Changing a nanobody against an ArnR1-like winged helix-turn-helix protein

A phenylalanine sits amid a run of glutamates near the C-terminus of the target, an ArnR1-like winged helix-turn-helix domain-containing protein. It gives a nanobody a greasy ring to cover on an otherwise acidic stretch of helix.

Target sequence: MSRSNRGKYQSIEKILYLANQDKMLNVSVRESEGTDLNNRVNLLLDSNCLEFVKNNGEDKFYKTTKKGKVKLLKMQIKVRKEMGKPTDIHEFELEELLES

Starting nanobody: QVQLVESGGGLVQAGGSLRLSCAASGRTFSIKFMGWFRQAPGKEREIVGAISLSRDRPYYADSVRGRVTISRDYAQNTVYLQMNSLKPEDTAVYYCAALKELRPNSLWTPGGMDYWGQGTQVTVSS

Folding the sequences together gives this model.
């Protein structure tokens, strides 16, 4: 059985990260409207950072678009700078994505 | 469908130099990035550097910056790692890896690479 991402407070960064994985982001079809997860997924769909892929009757599947991948890297860089952590490889990946 | 074969490893004295080679074969047209990782005993595998094949643009990890150069032979689908001023802490198994398409986090997580070589041992004696 696929495991839905049932966390009630998935951050934007976590959603984009999970949707960037090969297995994609899966959200139960029983996900209540008005939840934080549902609202954030819709926000990212509306901003073209996620795209719908399929519905298997149990879960809906989403993947991160190129715009969403850029957003994810920018968010990772911001968080890492705030923590005093290196960002050089993230910035390298970001530049390569923007130039592709 | 892509095979990577490393060569050039061996024993070298501290302060010395070594050139590693990674030959790619098979469906090499699909590869956009190649890189070098290393793993010392008891440590996690870490990136040494990578190169964008389409843009000929390298990345080097801080631990080796200034001491290594990645270059390529376009005609032979071969990428080289020139290592200079070697130190005992550079002792590790060095792996070549290749990637078809860049995705966030691909270059620093081993699970982000599509193909791996078998590794070549580099030992730096004091």
């Amino acid at each position: 059985m696929s495991r839905s991402n049932r966390g009630k407070y998935q951050s934007i960064e976590k959603i984009l990260y999970l949707a960037n994985q090969d297995k994609m982001l899966n959200v139960s079809v029983r996900e209540s409207e008005g939840t934080d997860l549902n609202n954030r997924v819709n926000l990212l769909l509306d901003s073209n950072c996620l795209e719908f892929v399929k519905n298997n009757g149990e879960d809906k599947f989403y993947k991160t678009t190129k715009k969403g991948k850029v957003k994810l890297l920018k968010m990772q860089i911001k968080v890492r700078k705030e923590m005093g952590k290196p960002t050089d490889i993230h910035e390298f990946e970001l530049e390569e994505l923007l130039e592709s | 469908q892509v095979q990577l074969v490393e060569s050039g490893g061996g024993l070298v004295q501290a302060g010395g130099s070594l050139r590693l080679s990674c030959a790619a074969s098979g469906r090499t047209f699909s590869i956009k990035f190649m890189g070098w990782f290393r793993q010392a005993p008891g440590k996690e595998r870490e990136i040494v550097g990578a190169i964008s094949l389409s843009r000929d643009r390298p990345y080097y990890a801080d631990s080796v910056r200034g001491r290594v150069t990645i270059s390529r032979d376009y005609a032979q689908n071969t990428v080289y790692l020139q290592m200079n001023s070697l130190k005992p802490e550079d002792t590790a198994v060095y792996y070549c890896a290749a990637l078809k398409e860049l995705r966030p986090n691909s270059l620093w997580t081993p699970g982000g690479m599509d193909y791996w070589g078998q590794g070549t041992q580099v030992t730096v004696s004091s």

All structures and outcomes here are computed from models of the interface, not measured. Numbering runs sequentially along each chain, with no antibody scheme. Each candidate is built on the reference, the best design so far, and compared with it.

The first candidate, R57H in CDR2, leaves predicted binding about the same. The binder's Arg57 lies against target Phe92 and Glu95 and forms salt bridges with Glu95 and Glu96. Histidine keeps the packing and hydrogen bonds to Glu96, which may be compensation enough. The reference keeps arginine.

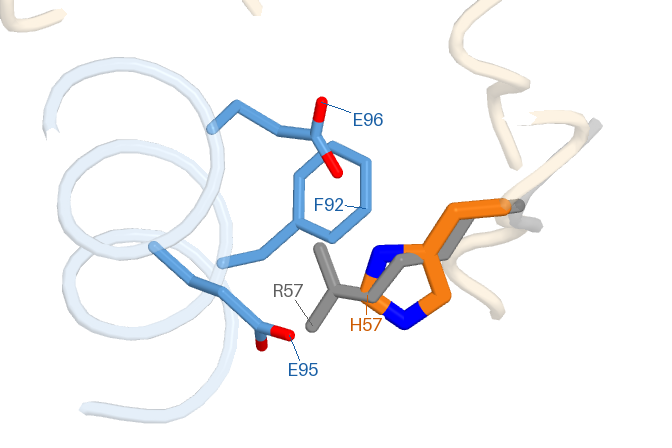
R57H beside target Phe92, Glu95 and Glu96, with the old side chain in gray, the new one in orange and the target's residues in blue. These views use one predicted model apiece and draw its polar contacts as dashes; only those that persist from model to model count as bonds in the text.

With R57Y, predicted binding is far weaker. The complex cannot be modelled reliably, so the new contacts are unknown. Since histidine is tolerated, the larger rigid ring is a likelier problem than the lost charge.

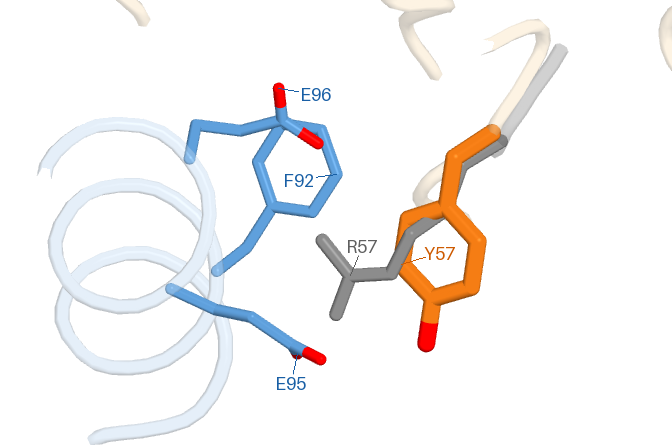
R57Y with target Phe92, Glu95 and Glu96.

R55H, also in CDR2, weakens predicted binding. The binder's Arg55 rests on target Glu96 and Glu99 and pairs its charge with Glu96. No dependable pose emerges for histidine, which is shorter and mostly neutral and probably cannot replace that salt bridge.

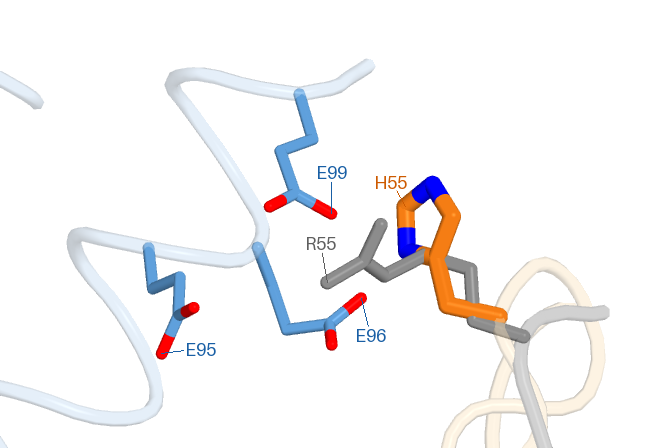
R55H with target Glu95, Glu96 and Glu99.

The CDR3 pair P104V/L107Y gives much weaker predicted binding. In the reference, the binder's Pro104 nestles among target Asn20, Lys69, Leu72, Leu73 and Leu97, while its Leu107 covers Ile89, Phe92 and Glu93. The candidate's placement is uncertain. Losing proline's rigidity or crowding the leucine's site could each be responsible.

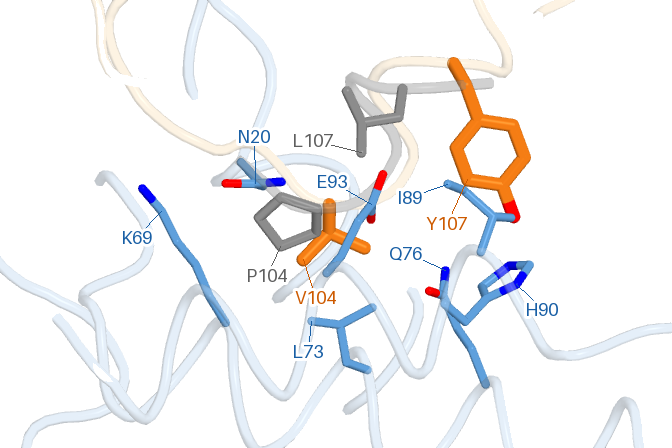
P104V/L107Y with target Asn20, Lys69, Leu73, Gln76, Ile89, His90 and Glu93.

Predicted binding is far weaker with L102Y. The binder's Leu102, in CDR3, lies against target Glu93 and Glu96, whose side chains offer carbon surface as well as charge. Tyrosine yields no trustworthy model, and its long, flat ring may not fit there.

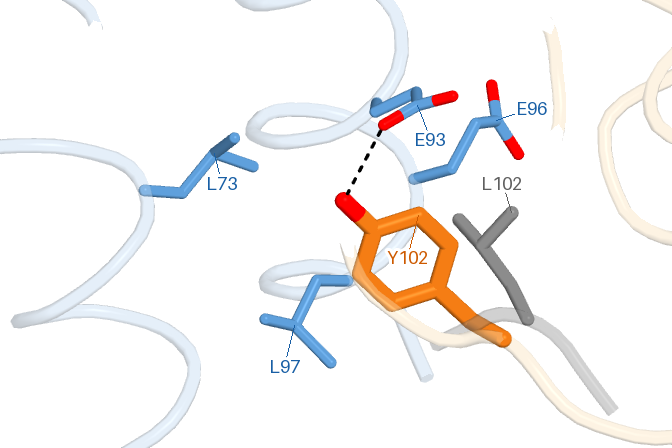
L102Y with target Leu73, Glu93, Glu96 and Leu97.

S52Y in CDR2 makes predicted binding much weaker. The binder's small Ser52 hydrogen bonds to target Glu96. Tyrosine also has a hydroxyl, but carries it much farther out. With no reliable pose to inspect, crowding is only a plausible explanation.

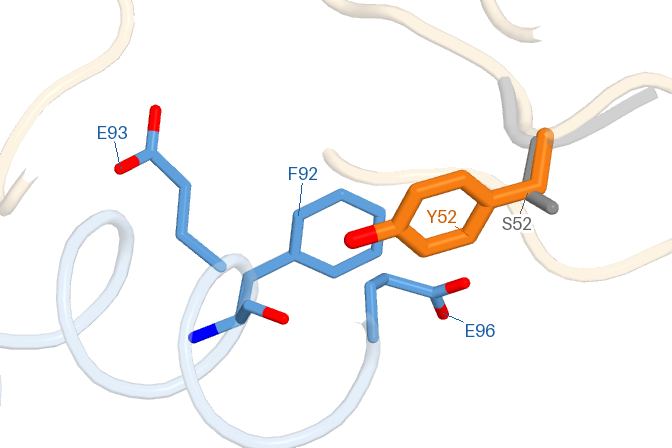
S52Y laid onto the reference's pose, with target Phe92, Glu93 and Glu96.

For Y59V in CDR2, predicted binding is stronger. Valine gives up tyrosine's hydrogen bond to target Asp88 but still touches Asp88, Ile89 and Phe92. Elsewhere, the binder's Asp62 reaches target Pro86 and its Trp108 reaches Arg80, while a few contacts lapse, including the hydrogen bond from binder Ser52. A compact side chain seems to let the surfaces settle differently. This candidate becomes the reference.

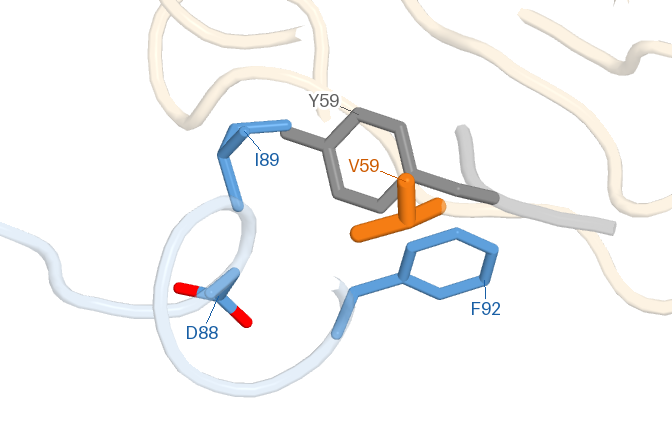
Y59V with target Asp88, Ile89 and Phe92.

V59F leads to far weaker predicted binding. Phenylalanine touches the same target residues as valine, but the new contacts with target Pro86 and Arg80 disappear, and the Ser52 hydrogen bond returns. With both aromatic residues trailing valine, ring bulk appears to be the drawback. Valine stays.

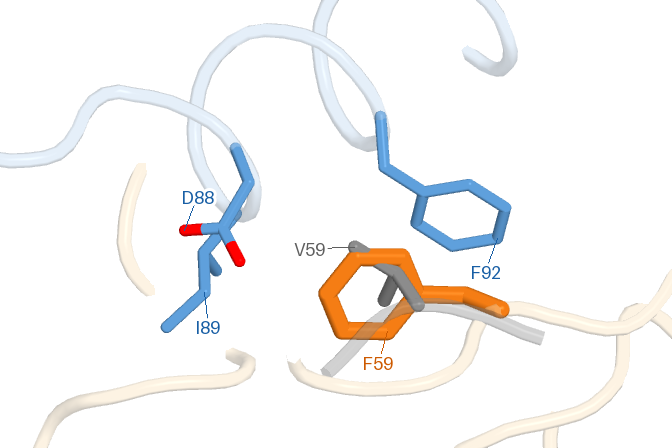
V59F with target Asp88, Ile89 and Phe92.

Together, R103V/W108T in CDR3 strengthen predicted binding. The binder's Arg103 loses a salt bridge to target Asp22, and valine only grazes Asn20, Lys69 and Glu93. Its Trp108 spans target Arg80, Ile89 and His90, with a backbone hydrogen bond to Glu93, whereas threonine touches just Ile89. Binder Leu107 regains contact with Ile89, and binder Arg55 loses a salt bridge to Glu99. These mostly reduced contacts do not explain the gain, and neither change can be credited alone. Both enter the reference.

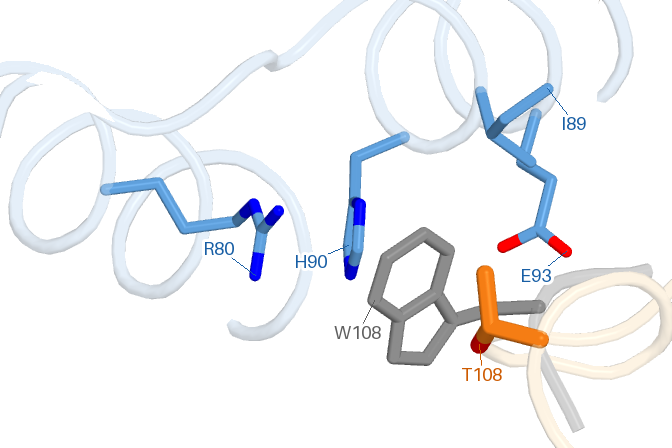
W108T with target Arg80, Ile89, His90 and Glu93.

F33L/R57E, in CDR1 and CDR2, leaves predicted binding essentially level. Leucine keeps the phenylalanine's contact with target Phe92 but not with Glu96. Glutamate loses the arginine's salt bridge to target Glu95 and only brushes Phe92. New contacts from binder Ser52 and Arg55 may offset this. The pair is not kept, though it suggests again that position 57 can do without positive charge.

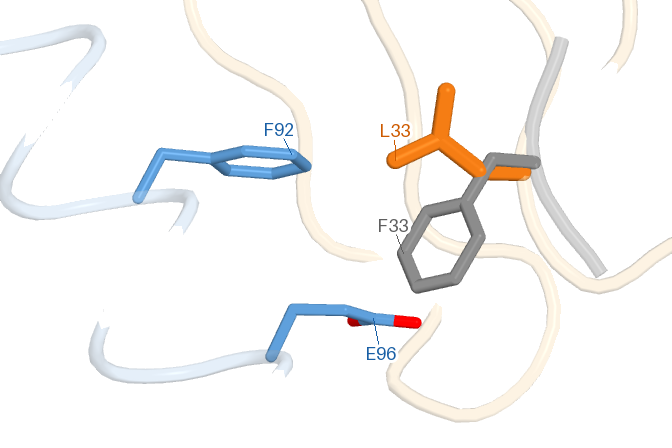
F33L with target Phe92 and Glu96.

F33Y makes no real difference to predicted binding. The ring still lies on target Phe92 and Glu96, and the added hydroxyl hydrogen bonds to Glu96. Such a bond may merely replace one to water. The reference retains phenylalanine.

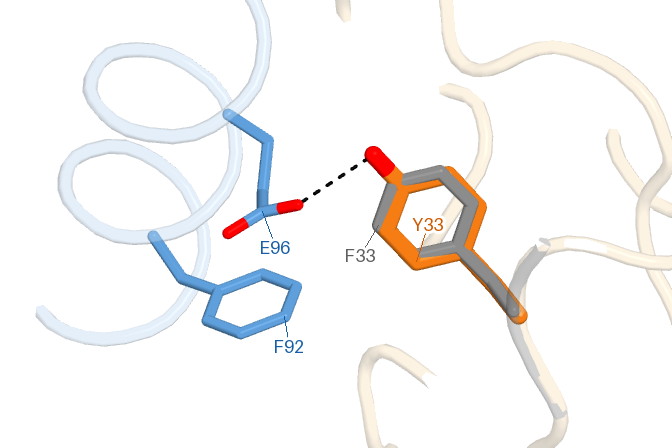
F33Y with target Phe92 and Glu96.

Predicted binding weakens with N105Q in CDR3. The binder's Asn105 hydrogen bonds to target Gln76 and, through its backbone, to Glu93. Glutamine, one carbon longer, switches these bonds to Asp22 and Lys69. The neighbouring binder Pro104 comes away from target Lys69, Leu72 and Leu73, suggesting that the loop is displaced from its hydrophobic seat.

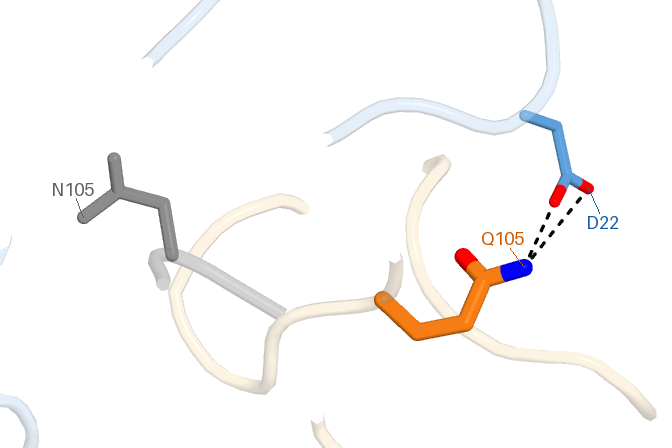
N105Q with target Asp22, the old binder laid onto the new pose.

G112R in CDR3 brings stronger predicted binding. The binder's glycine makes no consistent contact, while arginine reaches the backbone of target Asn20 and hydrogen bonds to it. The long side chain appears to add an anchor at no cost to existing contacts. Arg112 joins the reference.

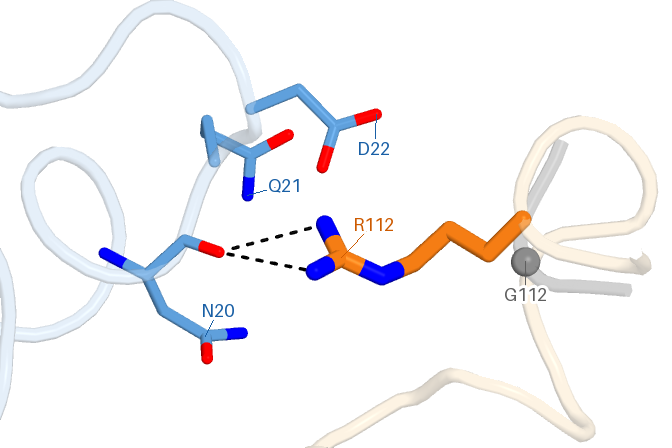
G112R with target Asn20, Gln21 and Asp22.

With R55E, predicted binding becomes far weaker. The change removes the salt bridge to target Glu96 and puts an acid beside an acidic helix. Repulsion is the likely cause, although the model cannot place this candidate with confidence.

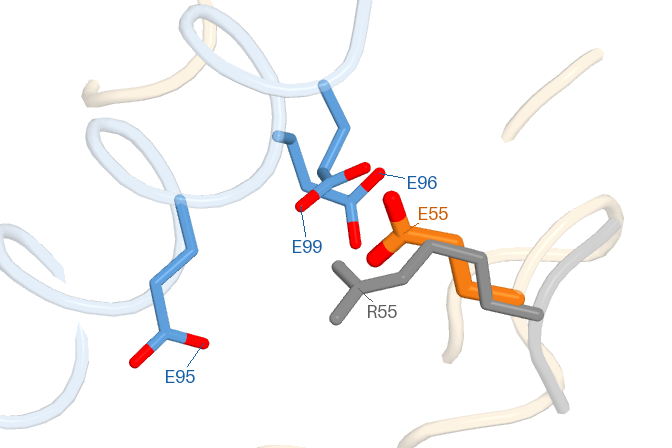
R55E laid onto the reference's pose, with target Glu95, Glu96 and Glu99.

M34I/R55E also gives much weaker predicted binding. Binder position 34, in CDR1, makes no lasting target contact as either residue. This time a pose is available, with binder Glu55 close to the like charges of target Glu96 and Glu99, and binder Leu102 parted from target Leu97. R55E alone is enough to account for the result.

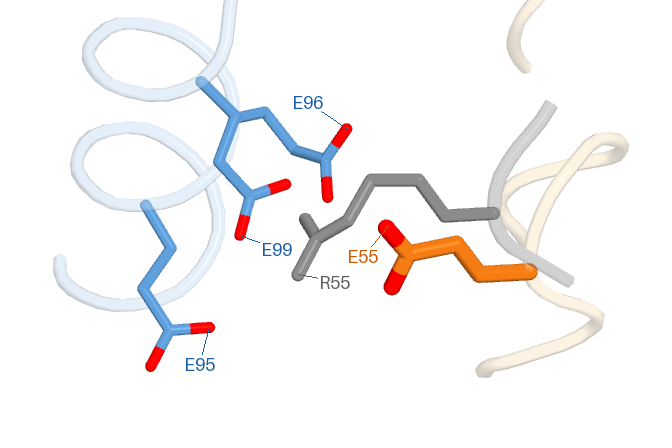
R55E with target Glu95, Glu96 and Glu99.

S52R results in weaker predicted binding. In the current reference, the binder's serine only skims target Phe92 and Glu96. Arginine gains a salt bridge to Glu96, but binder Leu102 and Pro104 both lose touch with target Leu97. As with tyrosine, size seems to be the obstacle, even when the charge is complementary.

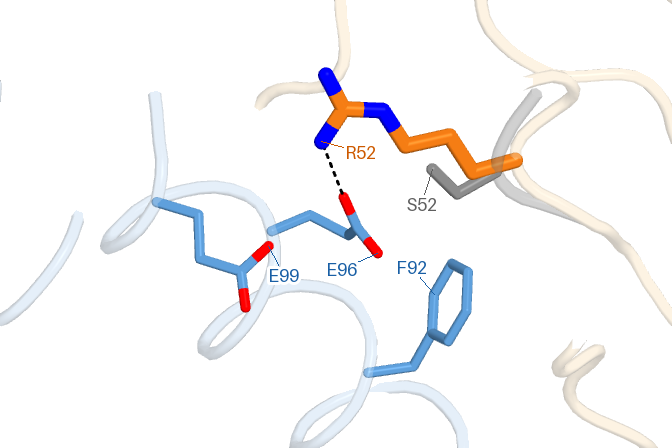
S52R with target Phe92, Glu96 and Glu99.

After S52N, predicted binding is about unchanged. Asparagine hydrogen bonds to target Glu96, and binder Arg57 gains salt bridges to Glu96 and Glu99, while binder Leu102 loses target Leu97. A modest polar side chain apparently fits, with gains and losses balancing. Serine remains.

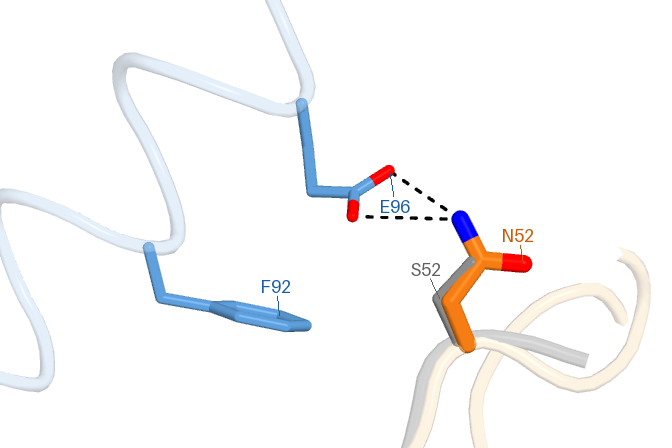
S52N with target Phe92 and Glu96.

L102F makes predicted binding far weaker. Phenylalanine keeps the leucine's contacts with target Glu93 and Leu97 but loses Glu96, and binder Pro104 lifts away from target Leu72 and Leu97. Taken with L102Y, this suggests that an aromatic ring here disturbs the seating of CDR3.

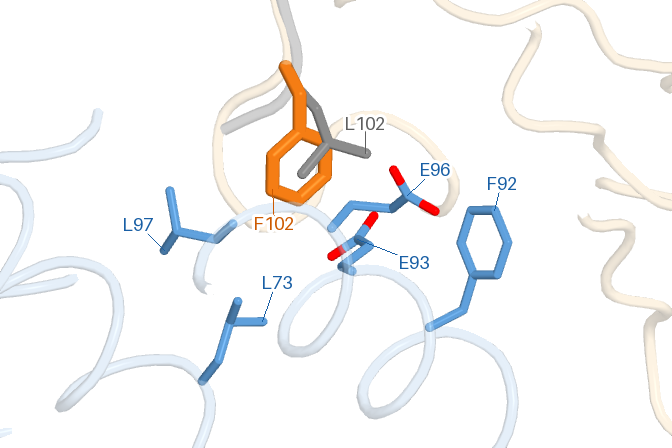
L102F with target Leu73, Phe92, Glu93, Glu96 and Leu97.

The best design overall carries Y59V/R103V/W108T/G112R. Its interface is modelled with confidence, and its predicted binding is far stronger than that of the starting nanobody.

Final nanobody: QVQLVESGGGLVQAGGSLRLSCAASGRTFSIKFMGWFRQAPGKEREIVGAISLSRDRPVYADSVRGRVTISRDYAQNTVYLQMNSLKPEDTAVYYCAALKELVPNSLTTPGRMDYWGQGTQVTVSS

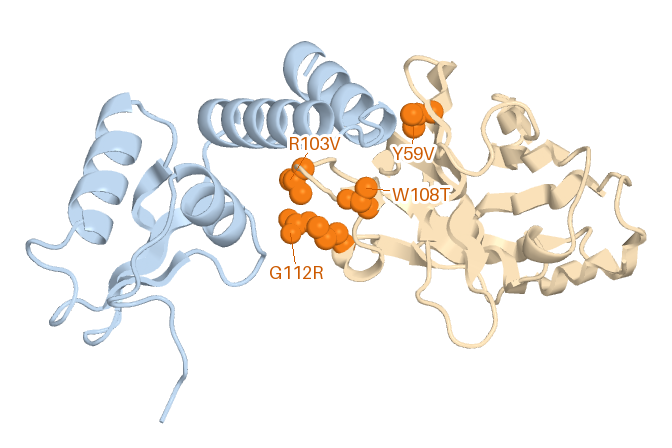
The final complex, with the target in pale blue, the binder in pale orange and the side chains that differ from the start as orange spheres.

The predictions favor a closely fitted CDR3 against this target. Binder Pro104 sits on target Leu72, Leu73 and Leu97, flanked by an aliphatic Leu102 and a short amide, Asn105, that bonds to target Gln76. The backbone of binder residues 105 to 107 holds target Glu93, and Leu107 covers target Ile89 and Phe92. Valine at binder position 103 and threonine at 108 are favored as a pair, and arginine at 112 extends the interface to the target's Asn20 backbone.

In CDR2, the predictions favor a compact hydrophobic residue at 59 over target Ile89 and Phe92, arginine at 55 facing target Glu96, and a small polar residue at 52. Binder positions 33 and 57 allow more variety. They disfavor an acid at 55, bulk at 52, aromatic rings at 59 and 102, tyrosine at 57 and a longer amide at 105. An added salt bridge or hydrogen bond is not expected to help when it pulls CDR3 off the target's leucines.